The target is a C6 transcription factor from Aspergillus, and the sequence shown may be one domain of it.

Target sequence: MAVASTHWACTLPSDRRRTIAATRFRHKATRIYRQSLQQPIGRDNMDMLITSCILLGMFSFAAETTSPLDSWVFSDDPISMNWLSVQCGLRCLLEITKPWMDDSIWNEPFQESSNYEYADDHRVGREDLDPELADLCDITDTTTEETNPYHWPLRMLCPLLRIPRHKCGASRITNFMGRLLSDFVNLLAAKEPRALLIMSYWLALMCTSVDEWWVGPRVTLECRAICMYLEACGDRRIVELLDFPARSCGFKITS

Starting binder, a nanobody, with residues counted sequentially from the first one shown: QVQLVESGGGLVQAGGSLRLSCAASRRLSNILYVAWFRQAPGKEREFVAKILSKVNLGTYGDSVKGRFTISRDNAEYLVYLQMDSLKPEDTAVYYCAALPADSEYYDEEDYQYWGQGTQVTVSS

Folding the sequences together gives this model.
């Protein structure tokens, strides 16, 4: 891990060659990771696999973009969704390795993550959800995460929206992506407008609350791209709810 | 640098249709939005429609929604404005404009490239 991280940092140049090299490194690292997953997962390789998955997620997310046009939301290319696929892979990997987690170098960090106030909030219905988002997503008093793909994302998102920005921990916000369920990820891949709106709210929190080098430029451009896409879709209910994401990423909605 | 040339303007009776074209001097791959604006005599310039250069998704001003359609060609050199159910109030000079992909702001004043305009006149 330390040798690979040092090598990665030393080979990232500051110009166009850095962008090309970073892209090639990501492709190679992704292939090696997937090949390693073909072997049985156990105590002997879990720390390497979890570490590799996290680093691939960071590099995939840190990939330099210069325009909202480069966003996955404007692409039909499955590779543009790699950063999201890596996040879903981490969740699966953590489930498989759970029996051995007590012996892992990741034990303490992931115990802290499991203590967040939304980690076990599986309440039926819409209590404590943002009323406008709940209405948009057809959440009722009987809705569960099994009956509505927006329910669990909103259970995670809404508490985050209430945290004061100066007290918002980056780890609370960044855990959202790692806990998404596949039915919602499929809606994102299909560019379903309500799923995109929920994602834009999360990106808006990242824009205003996270100051990590691998996060800031990407979240601003992705949030802008989603705002542009949703404005063009023309659903008035969704456009009326874009104010917070748009202000957070510097996008002005056309009146 | 992109140069834009409008065509397709002219005289049409109310209820009729016109199709405007905006031809770009180079492929629009480095352009975020291509938009149409219009200015009637004695009035301020008004947003009509815009299209994201990479996708065929248009955004419309309230006064033209449902009547006008913006689209682009696959080669990324042409943007069209199909104007149906034209009204005398649509009489104006129509301008094509382009917003660079690296723009920080997205207001009318941030559009860097402008055509010379084409006249559309809708008679009663």
């Amino acid at each position: 891990m330390a040798v690979a991280s040092t090598h990665w940092a030393c080979t990232l140049p500051s110009d166009r060659r850095r962008t090309i090299a970073a892209t090639r490194f990501r492709h190679k690292a992704t292939r090696i990771y997937r090949q390693s997953l073909q072997q049985p997962i156990g105590r002997d390789n879990m720390d390497m696999l979890i570490t590799s998955c996290i680093l691939l997620g960071m590099f995939s997310f840190a990939a330099e973009t210069t325009s909202p046009l480069d966003s996955w939301v404007f692409s039909d290319d499955p590779i543009s969704m790699n950063w999201l696929s890596v996040q879903c892979g981490l969740r699966c990997l953590l489930e498989i390795t759970k029996p051995w987690m007590d012996d892992s170098i990741w034990n303490e960090p992931f115990q802290e993550s499991s203590n967040y106030e939304y980690a076990d909030d599986h309440r039926v219905g819409r209590e404590d959800l943002d009323p406008e988002l709940a209405d948009l997503c057809d959440i009722t008093d009987t809705t569960t995460e099994e009956t509505n793909p927006y329910h669990w994302p909103l259970r995670m998102l809404c508490p985050l929206l209430r945290i004061p920005r100066h007290k918002c921990g980056a780890s609370r916000i960044t855990n959202f992506m790692g806990r998404l369920l596949s039915d919602f990820v499929n809606l994102l891949a299909a560019k379903e407008p309500r799923a995109l709106l929920i994602m834009s709210y999360w990106l808006a929190l990242m824009c205003t609350s996270v100051d990590e080098w691998w996060v800031g430029p990407r979240v601003t451009l992705e949030c802008r791209a989603i705002c542009m896409y949703l404005e063009a879709c023309g659903d008035r209910r969704i456009v009326e709810l874009l104010d917070f994401p748009a202000r957070s990423c510097g996008f002005k909605i056309t009146s | 640098q992109v140069q834009l040339v409008e065509s397709g303007g002219g005289l049409v009776q109310a209820g009729g249709s016109l199709r405007l074209s905006c031809a770009a001097s180079r492929r629009l791959s480095n352009i975020l939005y291509v938009a149409w604006f219009r200015q009637a005599p004695g009035k301020e310039r008004e947003f009509v429609a815009k299209i994201l250069s990479k996708v065929n998704l248009g955004t419309y001003g309230d006064s033209v929604k449902g009547r006008f359609t913006i689209s682009r060609d696959n080669a990324e050199y042409l943007v069209y404005l199909q104007m149906d159910s034209l009204k005398p109030e649509d009489t104006a000079v129509y301008y094509c404009a382009a917003l660079p992909a690296d723009s920080e702001y997205y207001d009318e004043e941030d559009y860097q490239y402008w055509g010379q305009g084409t006249q559309v006149t809708v008679s009663s």

Everything said here about structure and binding, the outcomes included, comes from computation and not from experiment, so whether any of these designs really binds is unknown.

Trial 1 makes the change L32Y. Position 32 lies in CDR1 of the binder, where the leucine packs against L69 and M228 of the target, a greasy side chain against two greasy neighbors. Tyrosine is larger, aromatic and carries a hydroxyl group. The variant ranks far worse than the starting design, which therefore stays the working design. The prediction does not settle on a placement for the variant, so no new contacts can be read for Y32. A likely reason is size: the space beside L69 and M228 may not take a bulkier side chain.

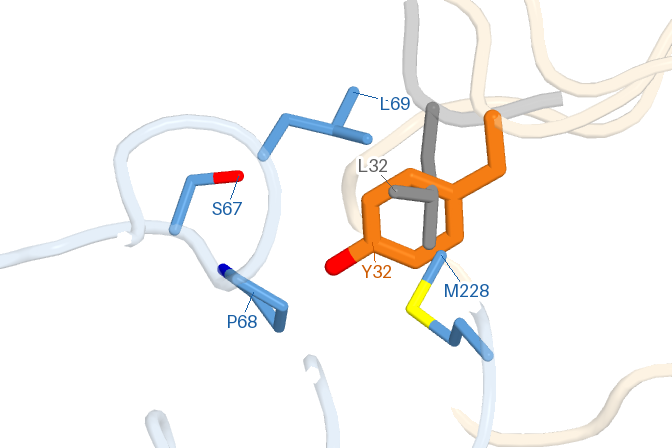
Close-up of L32Y, with the old side chain in gray, the new one in orange and target residues S67, P68, L69 and M228 in blue. In every panel, a dashed line is a polar contact in that particular model; the text follows the consensus of the predictions, so the two can differ.

Trial 2 makes the change S53L, in CDR2. The serine is small and polar and sits at the margin of the interface, only just within reach of the target's L69. Leucine offers a larger, nonpolar side chain in its place. The variant ranks about level with the working design, so the change is not carried forward. L53 finds no lasting contact with the target. Around it, the binder's K54 now also packs on F74, while L57 no longer packs on Y229. One contact arrives as another leaves, which may be why the predicted affinity hardly moves.

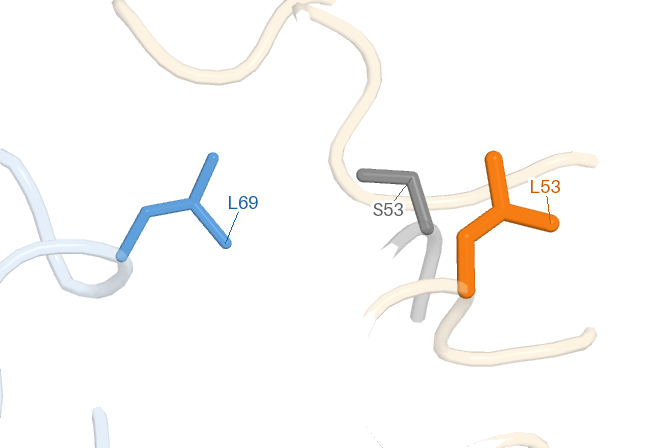
Close-up of S53L in the starting design, with target residue L69.

Trial 3 makes the change L57I, also in CDR2. L57 packs on Y229 and A232 of the target. Isoleucine has the same atoms as leucine and is just as nonpolar, but it branches closer to the backbone. The variant is expected to be a much weaker binder, and the working design is unchanged. No reliable placement emerges for it, so what I57 would touch is unknown. Since size and greasiness are matched, the inference left is shape: this spot may depend on the way leucine's side chain extends.

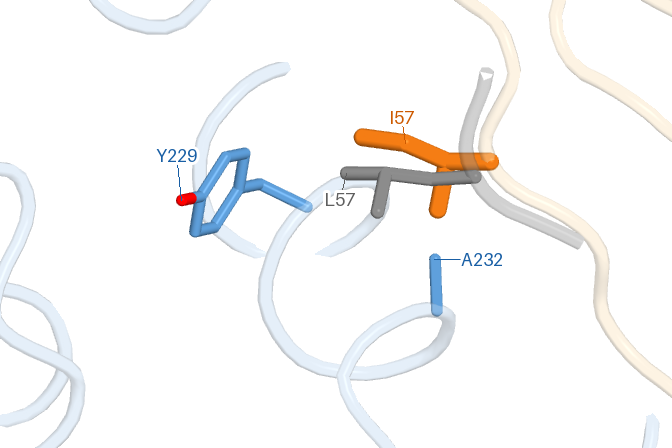
Close-up of L57I, with target residues Y229 and A232.

Trial 4 makes the change A101Y, in CDR3. The alanine's backbone hydrogen-bonds to S67 of the target, and its side chain is only a methyl group. Tyrosine puts a large aromatic ring at the same point in the loop. Predicted affinity is far lower, and A101 stays. Here too the model reaches no dependable arrangement of the two proteins, so the fate of the bond to S67 cannot be read. The probable cause is bulk, with a big ring arriving where the loop sits close to the target.

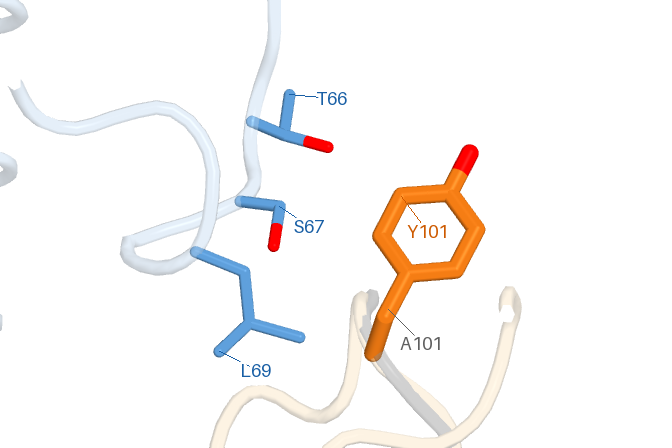
Close-up of A101Y, with target residues T66, S67 and L69.

Trial 5 makes the change E104P, further along CDR3. The glutamate carries a negative charge and comes only marginally near R224, a positively charged residue of the target. Proline removes the charge and stiffens the backbone. The outcome is close to a tie with the working design, which is kept. P104 stays at the same loose distance from R224 as the glutamate. A side chain that touches so little probably has little to lose when it is replaced.

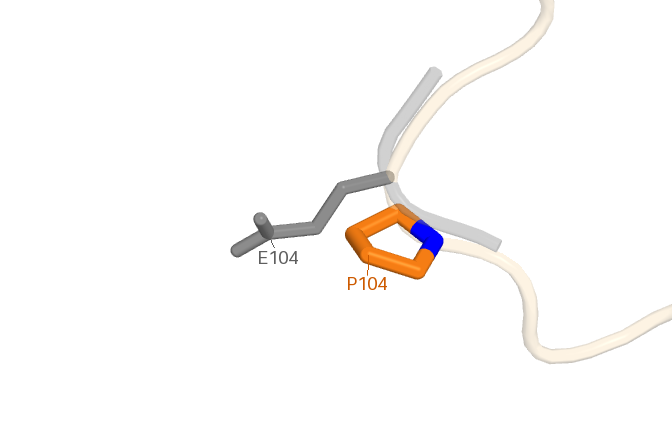
Close-up of E104P, where no target residue is close enough to be drawn.

Trial 6 returns to CDR1 with the change L32R. The working design still has leucine here, packed on L69 and M228 of the target. Arginine is long, flexible and positively charged. The variant ranks far worse and is set aside. Its position against the target is left unresolved, so R32 has no contacts to report. Arginine differs from tyrosine in charge and shape but shares its greater size, so both results fit the idea of limited room at position 32. Arginine's charge, next to nonpolar L69 and M228, may add to the problem.

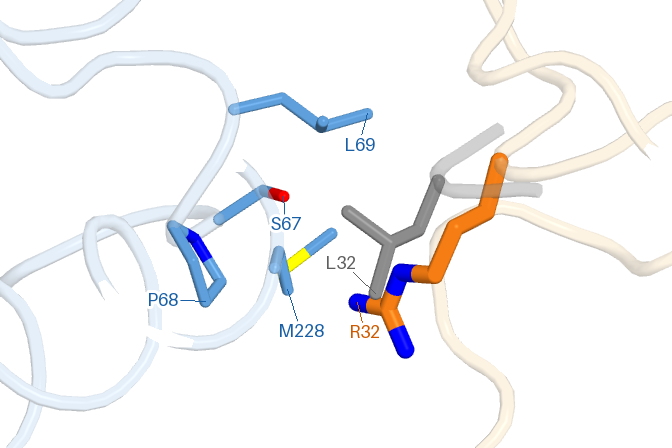
Close-up of L32R, with target residues S67, P68, L69 and M228.

Trial 7 makes the change Y33I, next door in CDR1. In the working design Y33 lies at the edge of contact with M228, E231 and F251 of the target. Isoleucine keeps a nonpolar side chain but loses the aromatic ring and the hydroxyl. The variant is predicted to bind much more weakly, so Y33 remains. The computed complex does not hold together well enough to say what I33 would do. The tyrosine's contacts look light, so they do not fully account for so large a loss, though the missing ring is a reasonable suspect.

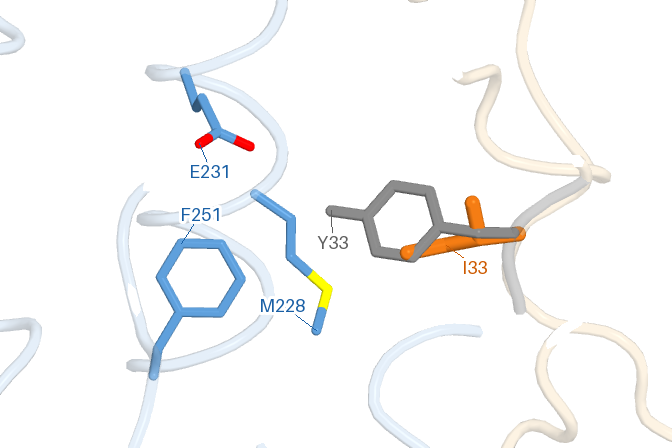
Close-up of Y33I, with the variant laid onto the earlier design's pose and target residues M228, E231 and F251 drawn.

Trial 8 makes the change T59S, in CDR2. T59 packs on E231 of the target. Serine keeps the hydroxyl and drops a single methyl group, which makes this one of the gentlest substitutions available. Even so, the variant ranks far worse, and the working design keeps its threonine. The prediction gives no trustworthy placement for the serine version. The lost methyl may weaken the packing on E231, but one small group is a thin explanation for a drop of this size.

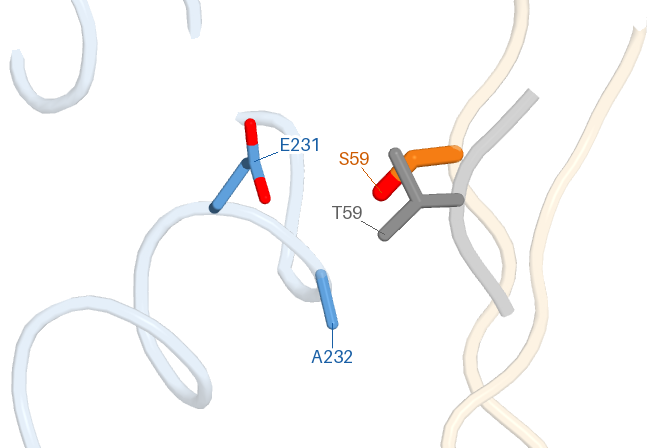
Close-up of T59S, with target residues E231 and A232.

Trial 9 makes the change L32A, at the same CDR1 position as before. The leucine packs on L69 and M228; alanine stays nonpolar but cuts the side chain down to one methyl. The variant ranks far better and becomes the new working design, so every later change is built on L32A. A32 itself only grazes L69 and M228. The new contacts appear in the binder's CDR3: the backbones of S103 and E104 now hydrogen-bond to R224 of the target, and Y105 forms a backbone-to-backbone bond with K252. The backbone bond from A101 to S67 is gone. The smaller side chain may let the binder settle into a different fit, with CDR3 better engaged.

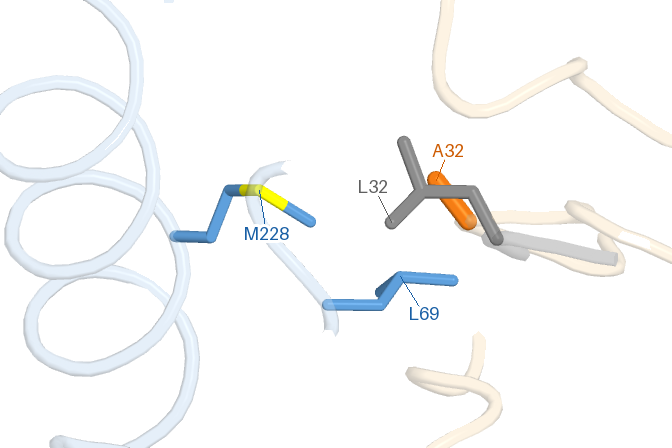
Close-up of L32A, with target residues L69 and M228.

Trial 10 makes the change Y33V on this new working design. Y33 now packs properly on M228 and F251 of the target. Valine is nonpolar like isoleucine, but smaller still, and has no ring. Predicted affinity falls a long way, and the change is dropped. No firm binding arrangement is found for V33. The likely reason is that a short branched side chain cannot replace the broad aromatic surface that tyrosine lays against M228 and F251.

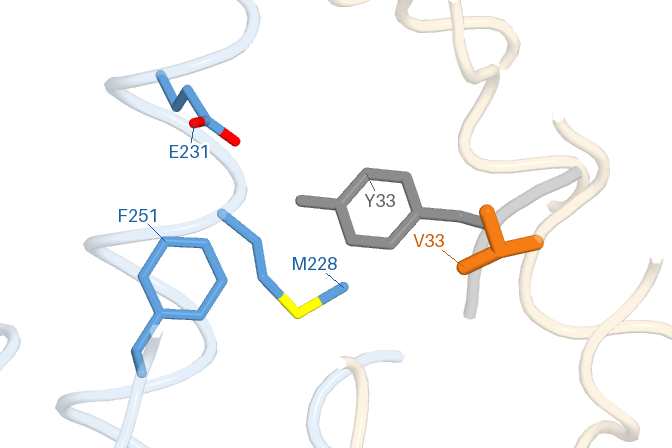
Close-up of Y33V, with target residues M228, E231 and F251.

Trial 11 makes the change T59R. T59 still packs on E231, a negatively charged target residue, and arginine brings a positive charge within reach of it. The variant ranks worse than the working design, by a clear margin but not a huge one, and is not kept. Its contacts, though, look richer on paper. The R59 side chain forms a salt bridge with E231, packs on it, and hydrogen-bonds to the backbone of E231 and of T254. The contacts therefore do not explain the result, which is a useful warning: a longer list of interactions does not guarantee a better predicted binder.

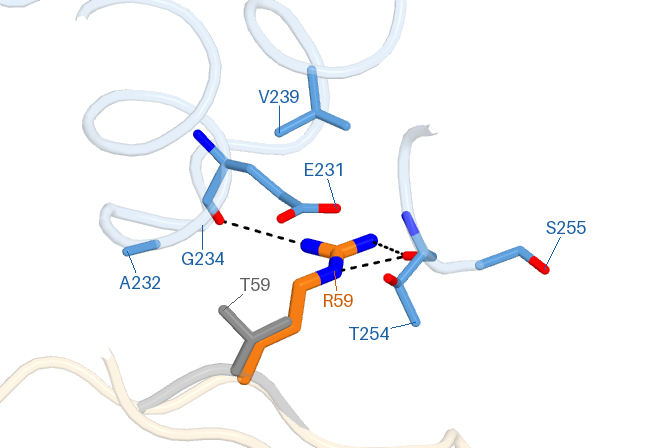
Close-up of T59R, with target residues E231, A232, G234, V239, T254 and S255.

Trial 12 makes the change Y105W, in CDR3. What Y105 contributes in the working design is a backbone-to-backbone hydrogen bond with K252 of the target. Tryptophan exchanges one large aromatic side chain for a larger one. The two designs come out about even, so Y105 stays. In the variant the bond with K252 is no longer seen, and W105 packs on G250 instead. The gain in packing may roughly pay for the lost hydrogen bond.

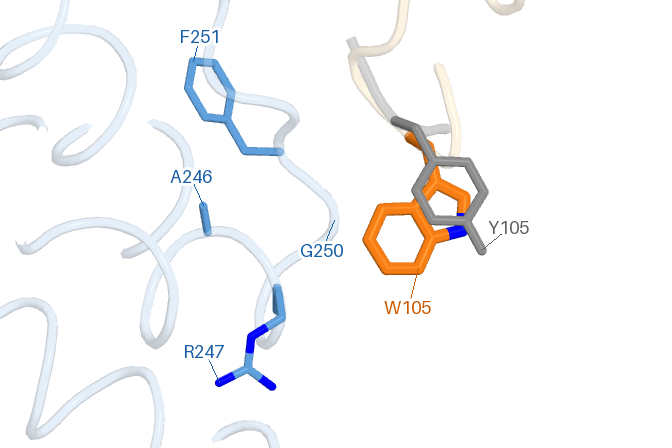
Close-up of Y105W, with target residues A246, R247, G250 and F251.

Trial 13 makes the change I31D, in CDR1. I31 has only a passing contact with L69 of the target. Aspartate swaps a nonpolar side chain for a negatively charged one. Predicted affinity is essentially unchanged, and the working design stands. D31 keeps the same faint contact with L69, while the backbone bond between Y105 and K252 disappears. Position 31 seems to sit far enough out that even a change from greasy to charged matters little.

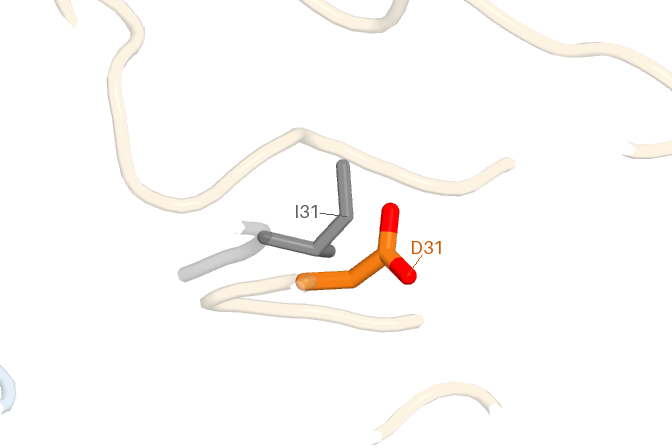
Close-up of I31D, where no target residue is close enough to be drawn.

Trial 14 makes the change Y33H. The tyrosine packs on M228 and F251 of the target, and histidine, unlike the isoleucine and valine tried earlier, does have an aromatic ring. That ring is smaller and more polar, and it lacks the hydroxyl. The variant is expected to be a far weaker binder, so Y33 is retained. The model again fails to commit to a placement. An aromatic ring alone is apparently not enough here; the size of tyrosine's side chain probably matters as well.

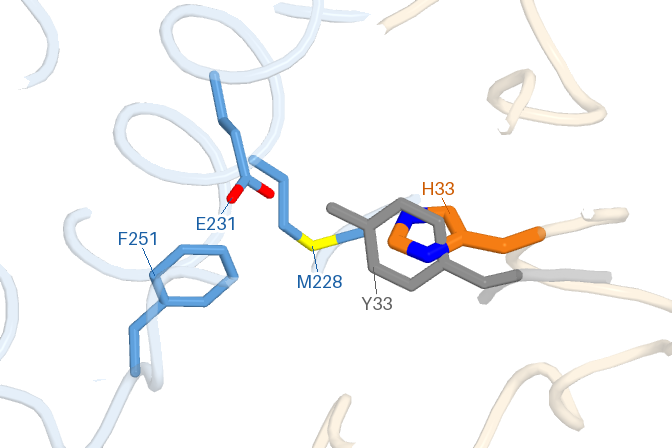
Close-up of Y33H, with target residues M228, E231 and F251.

Trial 15 makes the change T59P. The threonine packs on E231 of the target. Proline has no hydroxyl, a compact nonpolar ring and a more rigid backbone. The variant ranks on a par with the working design, and threonine is kept. P59 packs on E231 just as T59 does. That retained packing is the likeliest reason for the even result, and it suggests that the threonine's hydroxyl is not essential.

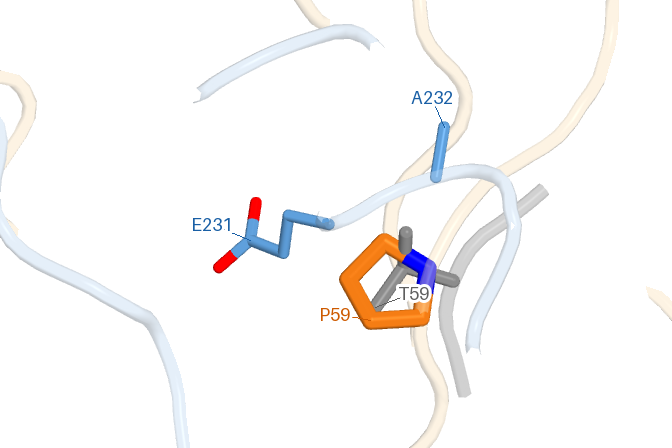
Close-up of T59P, with target residues E231 and A232.

Trial 16 makes the change S53L, seen once before on the starting design and now made alongside L32A. S53 again has only a slight contact with L69 of the target. This time the variant ranks better, a plain gain, and it becomes the new working design, carrying both L32A and S53L. L53 still makes no lasting contact of its own. The difference shows up in CDR3, where Y106 gains backbone-to-backbone hydrogen bonds with G250 and K252 while Y105 loses its bond with K252. The benefit therefore looks indirect, and the contacts do not show how position 53 brings it about.

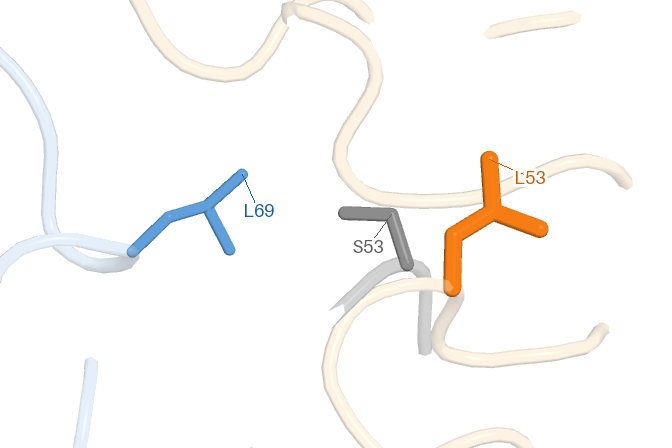
Close-up of S53L in the design that carries L32A, with target residue L69.

Trial 17 makes the change E104D, in CDR3. The backbone of E104 hydrogen-bonds to R224 of the target. Aspartate keeps the negative charge on a side chain one carbon shorter. The result is about the same as before, and E104 stays. D104 keeps the backbone bond to R224. Elsewhere L52 now also packs on A232, and Y105 regains its backbone bond with K252, but Y106 loses its bonds with G250 and K252. Because position 104 works through its backbone, a modest change of side chain probably costs little.

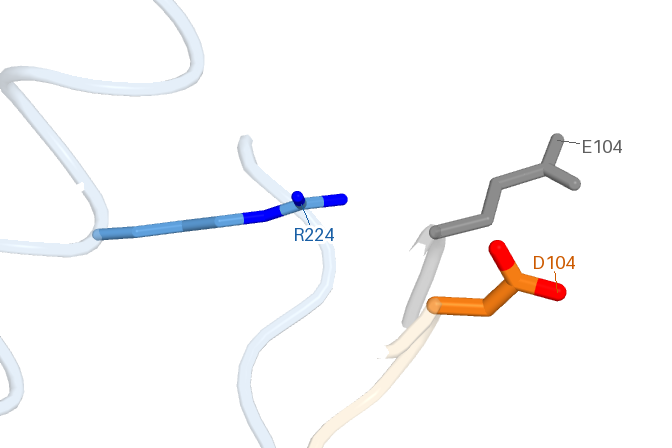
Close-up of E104D, with target residue R224.

The best design overall is thus the one from trial 16, the starting nanobody with L32A and S53L. It ranks far better than the start, and its interface is predicted with confidence.

Final binder sequence: QVQLVESGGGLVQAGGSLRLSCAASRRLSNIAYVAWFRQAPGKEREFVAKILLKVNLGTYGDSVKGRFTISRDNAEYLVYLQMDSLKPEDTAVYYCAALPADSEYYDEEDYQYWGQGTQVTVSS

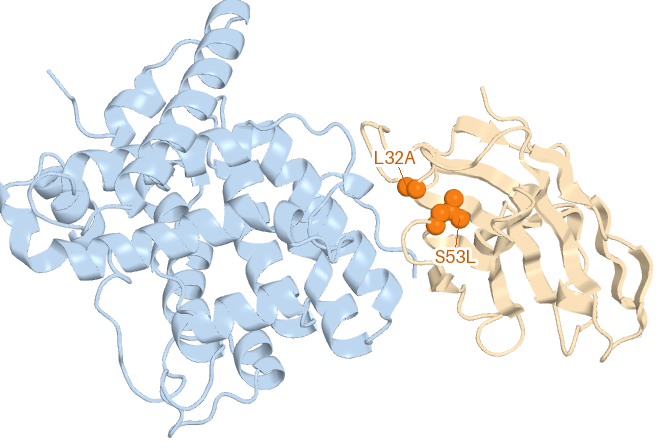
The whole final complex, with the target in pale blue, the binder in pale orange and the side chains that differ from the start as orange spheres.

What does this target want from a binder? In CDR1, the predictions favor a small nonpolar residue at position 32: alanine ranks far above leucine, while tyrosine and arginine rank far below it. Next to it, they favor keeping Y33, which packs on M228 and F251, since isoleucine, valine and histidine all fare much worse.

In CDR2, L57 packs on A232 and is best left as leucine, though isoleucine is the only alternative tried. Position 59 needs to pack on E231. Threonine and proline serve about equally, serine does far worse, and arginine does worse despite its salt bridge, so added charge there is best avoided. Leucine at 53 helps only alongside L32A; on the starting design it makes no real difference.

In CDR3, the predictions favor keeping A101 small, on the evidence of one failed tyrosine. Y106 looks central, packing on P68, R224, M228 and F251 and bonding through its backbone to G250 and K252. Positions 104 and 105, like 31 in CDR1, tolerate the substitutions tried.

Other contacts are never tested by a change, so their value is inferred from the modelled structure alone. K50 pairs its positive charge with E231 and also hydrogen-bonds to T254. L52, K54 and V55 gather around F74, F47 packs on T254, and D107 sits against the oppositely charged K252. A sensible plan is to preserve these, keep position 32 small and Y33 intact, and judge any new contact by the predicted ranking as a whole, not by its appeal in isolation.